Side-chain edits in a minibinder against ribosomal silencing factor RsfS

Target, RsfS from Spirochaetota: MKKEQEIAKEFIKILDDKKVEDISCIMISEALPIADYFIIGTVQSSHQVSAIVKEAEDLARKFNFRIINRHATEQNGWFLLDFNIVIIHLFTPEMREYYQLENLWKKYAVNKESLEPLKH

Starting binder, 67 residues: MSLEEQIEKFKKAFEEGGFKSRKSQIKFLNLYMKLMAAIKNDPSLSEEEKEEIEEELEKMLEEVKNQ

Predicted structure:
């Protein structure tokens, strides 16, 4: 398993443990030179996001990542967590439907457990 | 902000350096996502108009990949 895949799976585990819903993963490296993966999920409150941020920062330190964004940036129910090779996008349910981020890069979607490309 | 203002803001960000720093990369991503969502959800646009604008923006995004 590649290092970036191991890291992405660890972030996904954090989101799952914190009850994030509808977790999707995009291998964004195929589309933009900004990260290896986008991880997308639905959250109900900023309190849930704060708990995720704390665990994600601990994980980033374990992998010796520079912590780029100590706090999620909220923009009308959209929370962006920048961990360099992984960018986590958390949305309230209303904003998940508004942005439909996974549809923008649907052809780069991967299975969240295997990180293998999804068949269309 | 109107759709035209959002398009202009996105194009200006592209012209001012696009993907030269992490901060500009994140700004560019945010503007692109907001713009694409605004286009998708704009009731005044026909499906043909949406496709035309989306294609132009995707072309600009492809240029970012070469930086």
């Amino acid at each position: 398993m590649k290092k970036e895949q191991e890291i992405a799976k660890e972030f996904i585990k954090i989101l799952d443990d914190k009850k994030v819903e509808d977790i999707s993963c995009i291998m964004i490296s195929e589309a933009l030179p900004i990260a290896d993966y986008f991880i997308i999920g639905t959250v109900q409150s900023s309190h849930q996001v704060s708990a995720i941020v704390k665990e994600a920062e601990d994980l980033a330190r374990k992998f010796n990542f520079r912590i780029i964004n100590r706090h999620a940036t909220e923009q009308n129910g959209w929370f962006l967590l920048d961990f360099n090779i992984v960018i986590i996008h958390l949305f309230t349910p209303e904003m998940r439907e508004y942005y439909q981020l996974e549809n923008l890069w649907k052809k780069y979607a991967v299975n969240k457990e295997s990180l293998e490309p999804l068949k269309h | 902000m109107s759709l035209e203002e959002q398009i202009e803001k996105f194009k200006k960000a592209f012209e001012e350096g696009g993907f030269k720093s992490r901060k500009s990369q994140i700004k560019f991503l945010n503007l692109y996502m907001k713009l694409m969502a605004a286009i998708k959800n704009d009731p005044s646009l026909s499906e043909e108009e949406k496709e035309e604008i989306e294609e132009e923006l995707e072309k600009m995004l492809e240029e970012v990949k070469n930086q």

The site on RsfS combined a nonpolar loop (Leu32, Pro33, Ile34), strand residues including Phe38, Trp78, Leu80 and Asp82, and a helical patch formed by Tyr98, Tyr99, Leu101, Leu104 and Trp105. The binder laid its second helix across this surface, from Arg22 to Asn41, with support from Phe19 in the preceding loop and from Leu61 and Lys65 in its third helix.

All structures and effects described here were computed, and none was confirmed by experiment. Each variant was made from and compared with the template, meaning the best design up to that point. Edits always refer to binder residues.

1. Phe19Trp/Lys34Val left predicted affinity about the same. In the binder's loop, tryptophan kept the contacts with target Pro33 and Ile34, reached Leu32 and formed a hydrogen bond to the Pro33 backbone. In helix 2, valine still touched target Tyr99 but lost the lysine's hydrogen bond to Gln75 and its contact with Trp78. A gain at one position may have offset a loss at the other, and neither edit was kept.

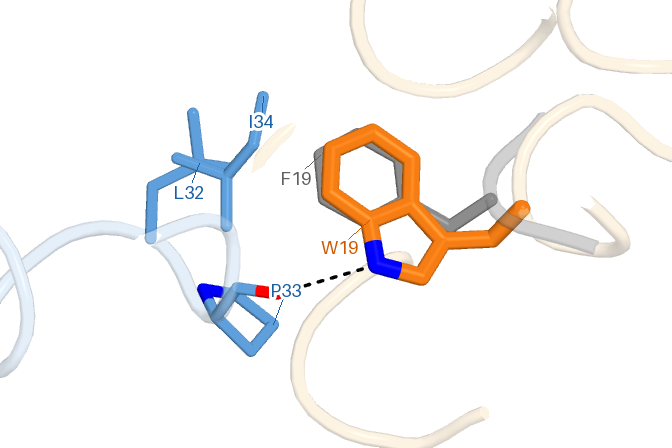
Phe19Trp beside target Leu32, Pro33 and Ile34, with the old side chain in gray, the new one in orange and target residues in blue. The close-ups each come from a single predicted structure, whose polar contacts are dashed; the text goes by what most predictions agree on, which may be fewer bonds.

2. Leu61Ile was predicted neither to improve nor to impair binding. Both isomers rested against target Leu32 from helix 3, which suggested that this contact tolerated a shift in the side chain's branch point. The starting design remained the template.

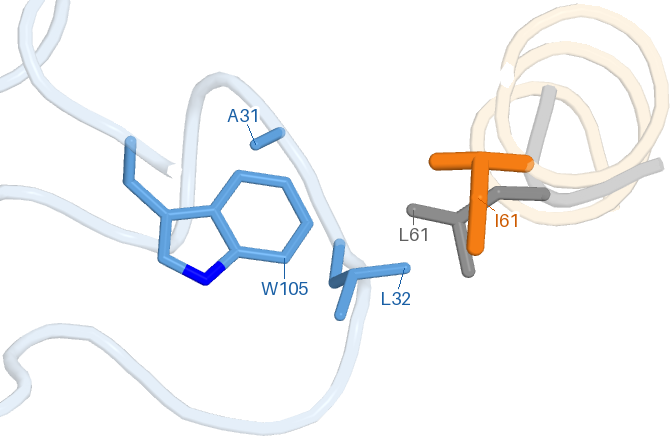
Leu61Ile with target Ala31, Leu32 and Trp105.

3. Phe19Tyr/Asn41Ile/Leu61Ile was a comparable predicted binder and was set aside. Tyrosine lost the phenylalanine's steady contacts with target Pro33 and Ile34. Binder Ile41 still lay against target Tyr98 but lacked the amide that had bonded to its backbone, while binder Ile61 stayed on target Leu32. The lost interactions apparently contributed little in this combination.

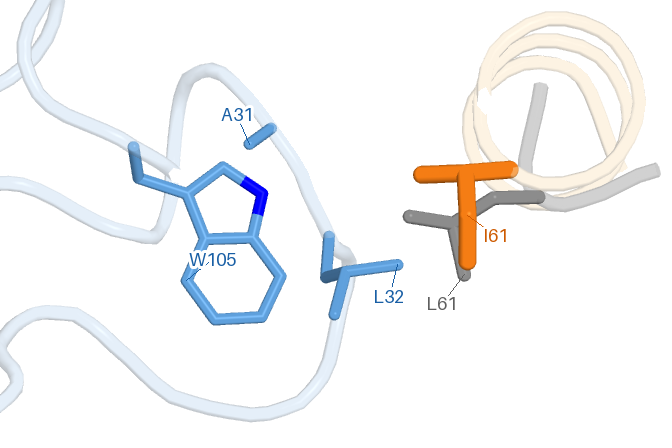
The Leu61Ile edit of this variant, near target Ala31, Leu32 and Trp105.

4. Ala37Gly/Val64Ser was predicted to destabilize the complex. Binder Ala37 had set its methyl group against target Tyr98 and Tyr99, which glycine scarcely reached. In helix 3, serine lost the valine's faint contact with target Pro33. Both edits removed nonpolar surface, and glycine also tends to weaken helices, so either or both could have been responsible. The template kept alanine and valine.

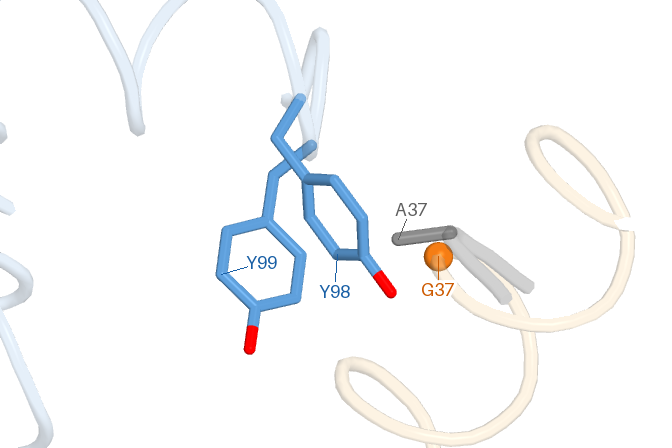
Ala37Gly facing target Tyr98 and Tyr99.

5. With Ile26Ser/Asn30Arg, both in helix 2, predicted affinity was lower. Isoleucine had leaned on target Leu80, whereas serine only grazed Leu80 and Asp82. Arginine extended the asparagine's contact with target Trp78 to Gln75 and Leu80 and formed hydrogen bonds to Thr73. Nearby, binder Arg22 gained a bond to the side chain of target Asn84 but lost those to the Ile34 and Asn84 backbones. The weaker packing and altered Arg22 bonding may have outweighed the new contacts, and the pair was discarded.

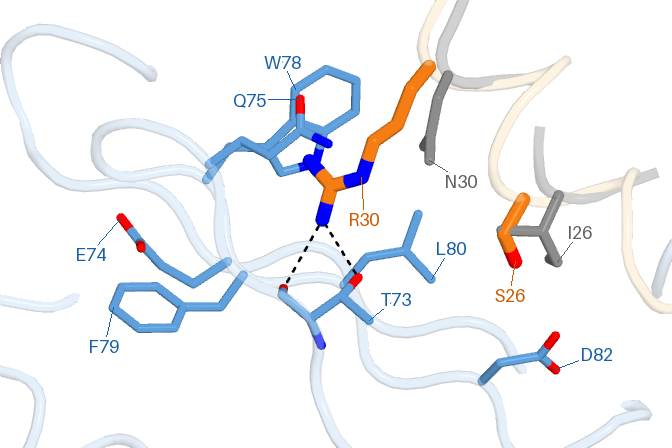
Ile26Ser/Asn30Arg with target residues including Thr73, Gln75, Trp78, Leu80 and Asp82.

6. Phe19Tyr alone made no appreciable difference to predicted binding. As in variant 3, the hydroxyl-bearing ring made no lasting contact with target Pro33 or Ile34. This binder loop position therefore seemed to carry little of the interface, and the template was unchanged.

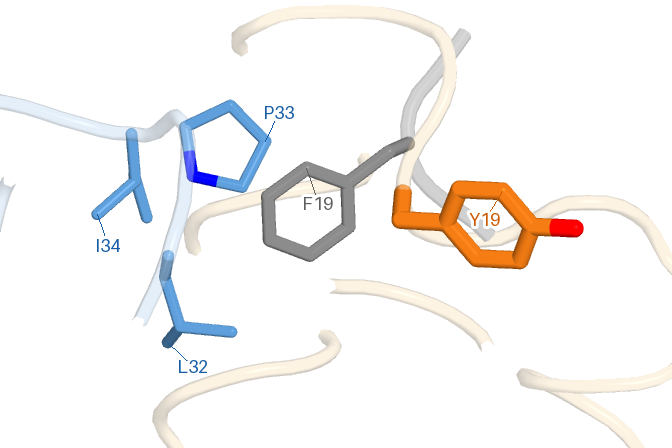
Phe19Tyr near target Leu32, Pro33 and Ile34.

7. Asn30Gln matched the template in predicted affinity. Longer by one methylene group, glutamine kept the contact with target Trp78 and also reached Leu80. Bringing a polar amide to this nonpolar surface may have offered little net benefit, and the edit was not adopted.

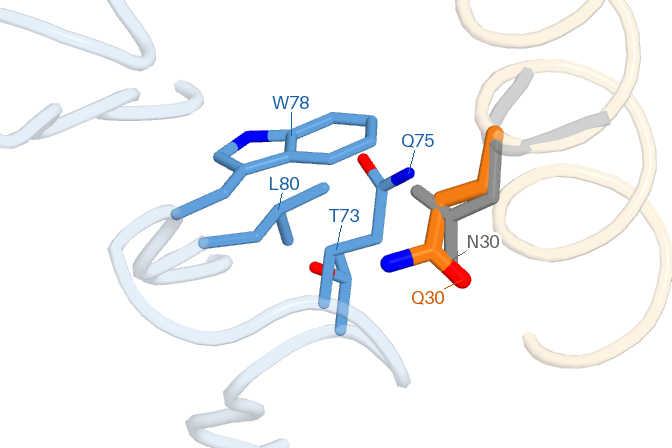
Asn30Gln with target Thr73, Gln75, Trp78 and Leu80.

8. Asn30Arg alone left the predicted stability of the complex essentially unchanged and was not retained. Arginine touched target Trp78 and Leu80, much as glutamine had, without the bonds to Thr73 seen in variant 5. Its neutrality here pointed to Ile26Ser, alone or in combination with the arginine, as the source of that earlier loss.

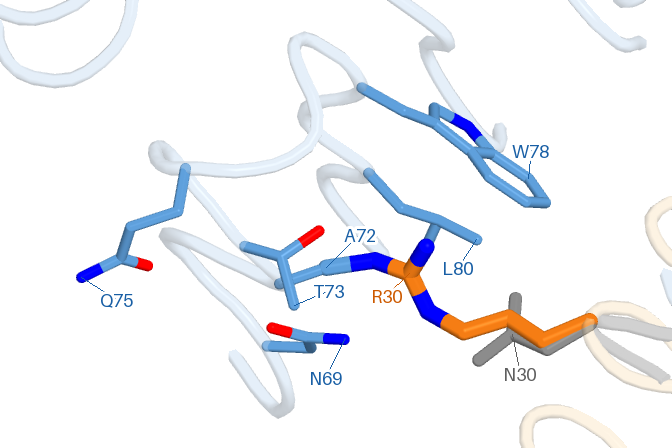
Asn30Arg among target residues including Thr73, Gln75, Trp78 and Leu80.

9. Met33Gln gave a better predicted binder. From the middle of helix 2, methionine had contacted target Trp78, His89 and Leu101. Glutamine kept Leu101, exchanged the two strand residues for Leu104 and Trp105, and formed a hydrogen bond to Trp105. An indole ring is largely nonpolar but carries an NH donor, so a side chain able both to pack and to accept a hydrogen bond plausibly suited it. Although binder Asn30 lost its contact with target Trp78, this variant became the template.

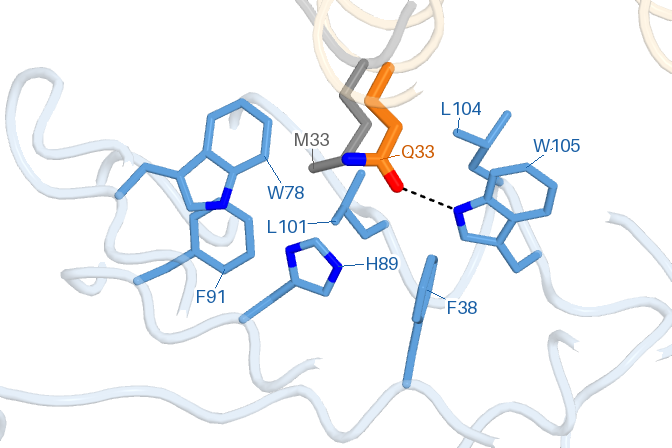
Met33Gln with target residues including Trp78, His89, Leu101, Leu104 and Trp105.

10. Gln25Lys/Ile26Leu was predicted to improve binding. In the new template, binder Gln25 had touched target Ile34 and bonded to the Pro33 backbone. Lysine gave up that bond but lay along Leu32, Pro33 and Ile34, presumably using its long aliphatic stem. At binder position 26, contact shifted from target His71 to the more hydrophobic Ile87, and binder Leu29 gained contacts with target Leu32 and Trp105. Broader nonpolar packing was a likely explanation, though the two edits could not be credited separately. Both were carried forward.

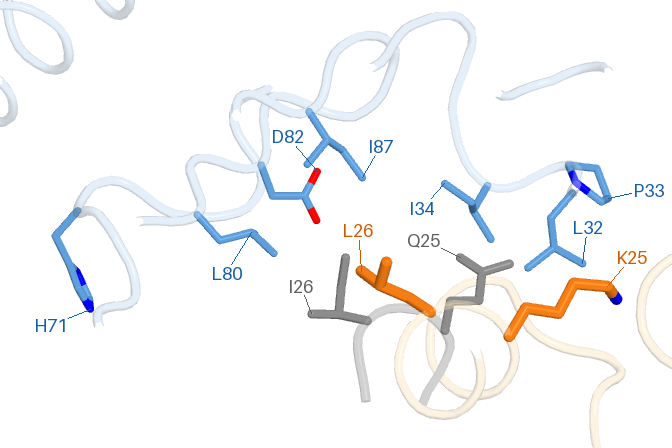
Gln25Lys/Ile26Leu with target residues including Leu32, Pro33, Ile34, His71 and Ile87.

11. For Asn30Leu, predicted affinity was about level with the template. Asparagine by now only brushed target Leu80, whereas leucine settled against both Trp78 and Leu80. As with glutamine and arginine, added contact at this position was insufficient by itself, and the template stayed as it was.

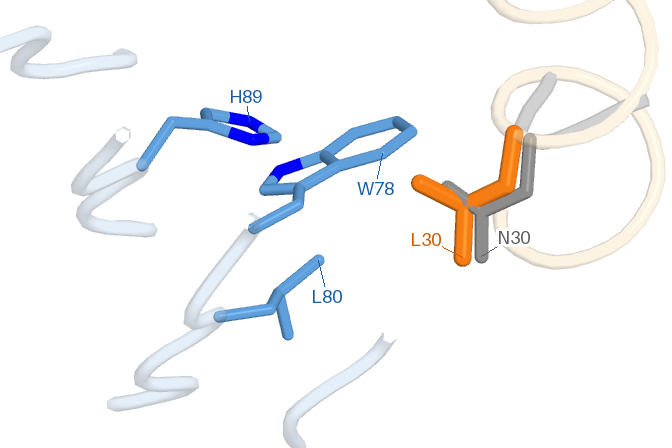
Asn30Leu beside target Trp78, Leu80 and His89.

12. Gly18Asn/Asn30Leu/Asp42Ser was predicted to stabilize the complex. Leucine again covered target Trp78 and Leu80, while binder positions 18 and 42, both in loops, had no persistent target contact before or after. Binder Lys40 lost a hydrogen bond to target Gln100. Because Asn30Leu alone had been neutral, the contacts did not explain the gain. The loop edits may have acted through conformation or charge, and all three edits entered the template.

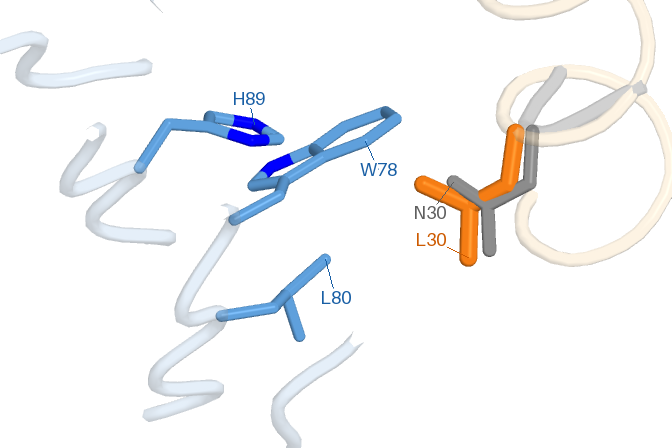
The Asn30Leu edit of this variant, with target Trp78, Leu80 and His89.

13. Tyr32Phe yielded an equivalent predicted binder. Either ring, projecting from helix 2, lay against target Leu104 and Trp105, so the hydroxyl group appeared dispensable. Tyrosine remained in the template.

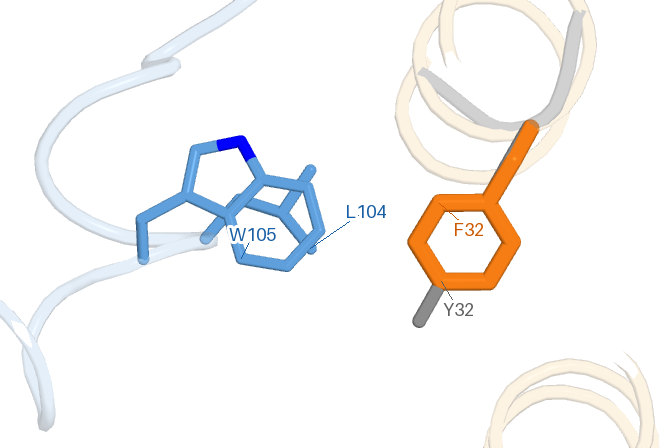
Tyr32Phe against target Leu104 and Trp105.

14. Leu26Met/Gln33Phe produced a poorer predicted binder and was dropped. Methionine preserved the leucine's contacts with target Ile34 and Ile87. Phenylalanine added target Phe38 and Trp78 to the glutamine's partners but could not form its hydrogen bond to Trp105. Binder Lys25, Leu29 and Tyr32 also lost contact with target Leu32, Ile34 and Leu104, respectively. The bulky ring may have disturbed the seating of the helix, although a contribution from methionine could not be excluded.

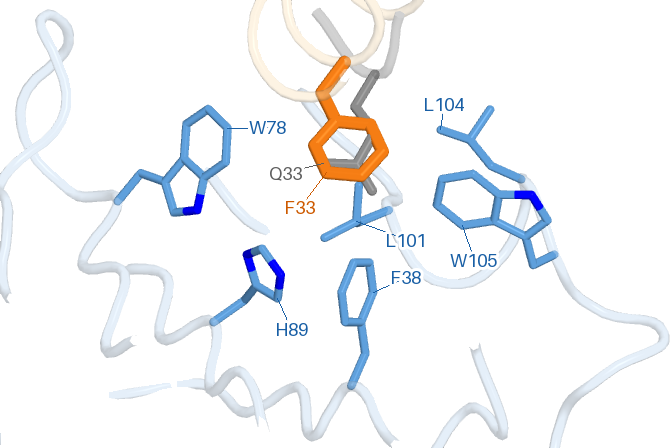
Gln33Phe among target Phe38, Trp78, His89, Leu101, Leu104 and Trp105.

15. Leu29Met/Gln33Val had little effect on predicted affinity. Methionine met the same target residues as leucine: Leu32, Ile34, Phe38 and Trp105. Valine lost the hydrogen bond to target Trp105 but retained the glutamine's packing partners and added Trp78. That bond thus seemed replaceable, at least in this pairing, and a compact side chain may have fitted more readily than phenylalanine. Neither edit was taken up.

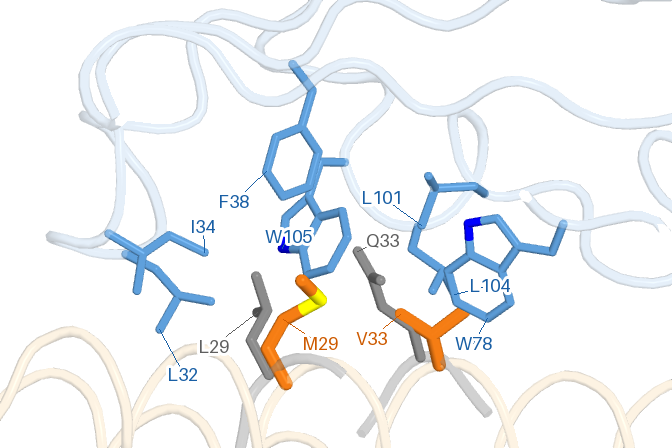
Leu29Met/Gln33Val with target Leu32, Ile34, Phe38, Trp78, Leu101, Leu104 and Trp105.

16. Arg22Asp/Leu61Ile was predicted to impair binding severely. Arginine had formed a salt bridge with target Asp82 and hydrogen bonds to the Ile34 backbone and to both the backbone and side chain of Asn84. Aspartate, shorter and of the same charge as Asp82, lost all of these and merely skimmed target Pro33 and Ile34. Binder Ile61 lost the leucine's contact with target Trp105 and hardly reached Leu32. Since Leu61Ile had been neutral in variant 2, Arg22Asp was the likelier cause, although that comparison used an earlier template. The pair was rejected.

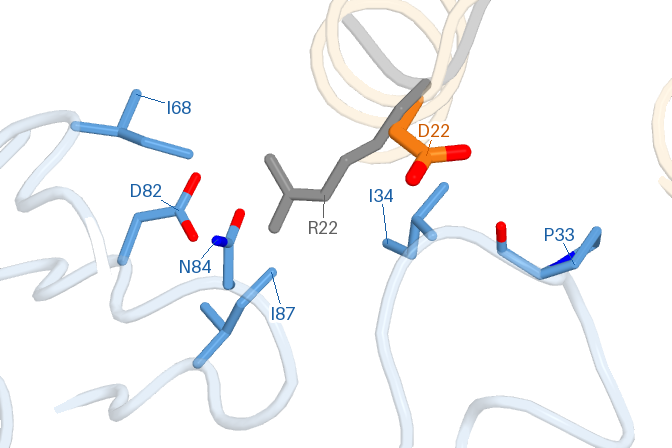
Arg22Asp with target residues including Pro33, Ile34, Asp82 and Asn84.

The best design overall was variant 12, a far better predicted binder than the starting design, from which it differed by Gly18Asn/Gln25Lys/Ile26Leu/Asn30Leu/Met33Gln/Asp42Ser.

Final binder: MSLEEQIEKFKKAFEEGNFKSRKSKLKFLLLYQKLMAAIKNSPSLSEEEKEEIEEELEKMLEEVKNQ

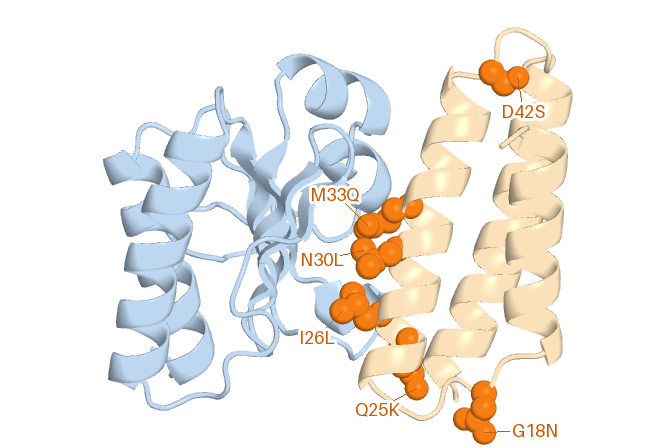
The whole final complex, with the target in pale blue, the binder in pale orange and the side chains that differ from the start as orange spheres.

Against RsfS, the predictions favored a helix with a charged anchor beside a largely nonpolar face. Binder Arg22 supplied the anchor at target Asp82, Asn84 and Ile34. Binder Lys25 and Leu26, favored as a pair, joined leucine or methionine at position 29 in covering the target's Leu32 to Ile34 loop, Phe38 and Ile87. Against the target's helical patch, the preferred binder had an aromatic ring at 32, glutamine at 33 (valine was tolerated alongside Met29) and alanine at 37. Leucine at binder position 30 helped only in company with the loop edits at 18 and 42.

The changes to avoid, each seen in a paired edit, were an acidic residue at binder position 22, a small polar residue at 26, a bulky ring at 33, and glycine at 37 together with serine at 64. Additional contacts alone did not reliably raise predicted affinity, particularly when neighboring interactions were lost in exchange.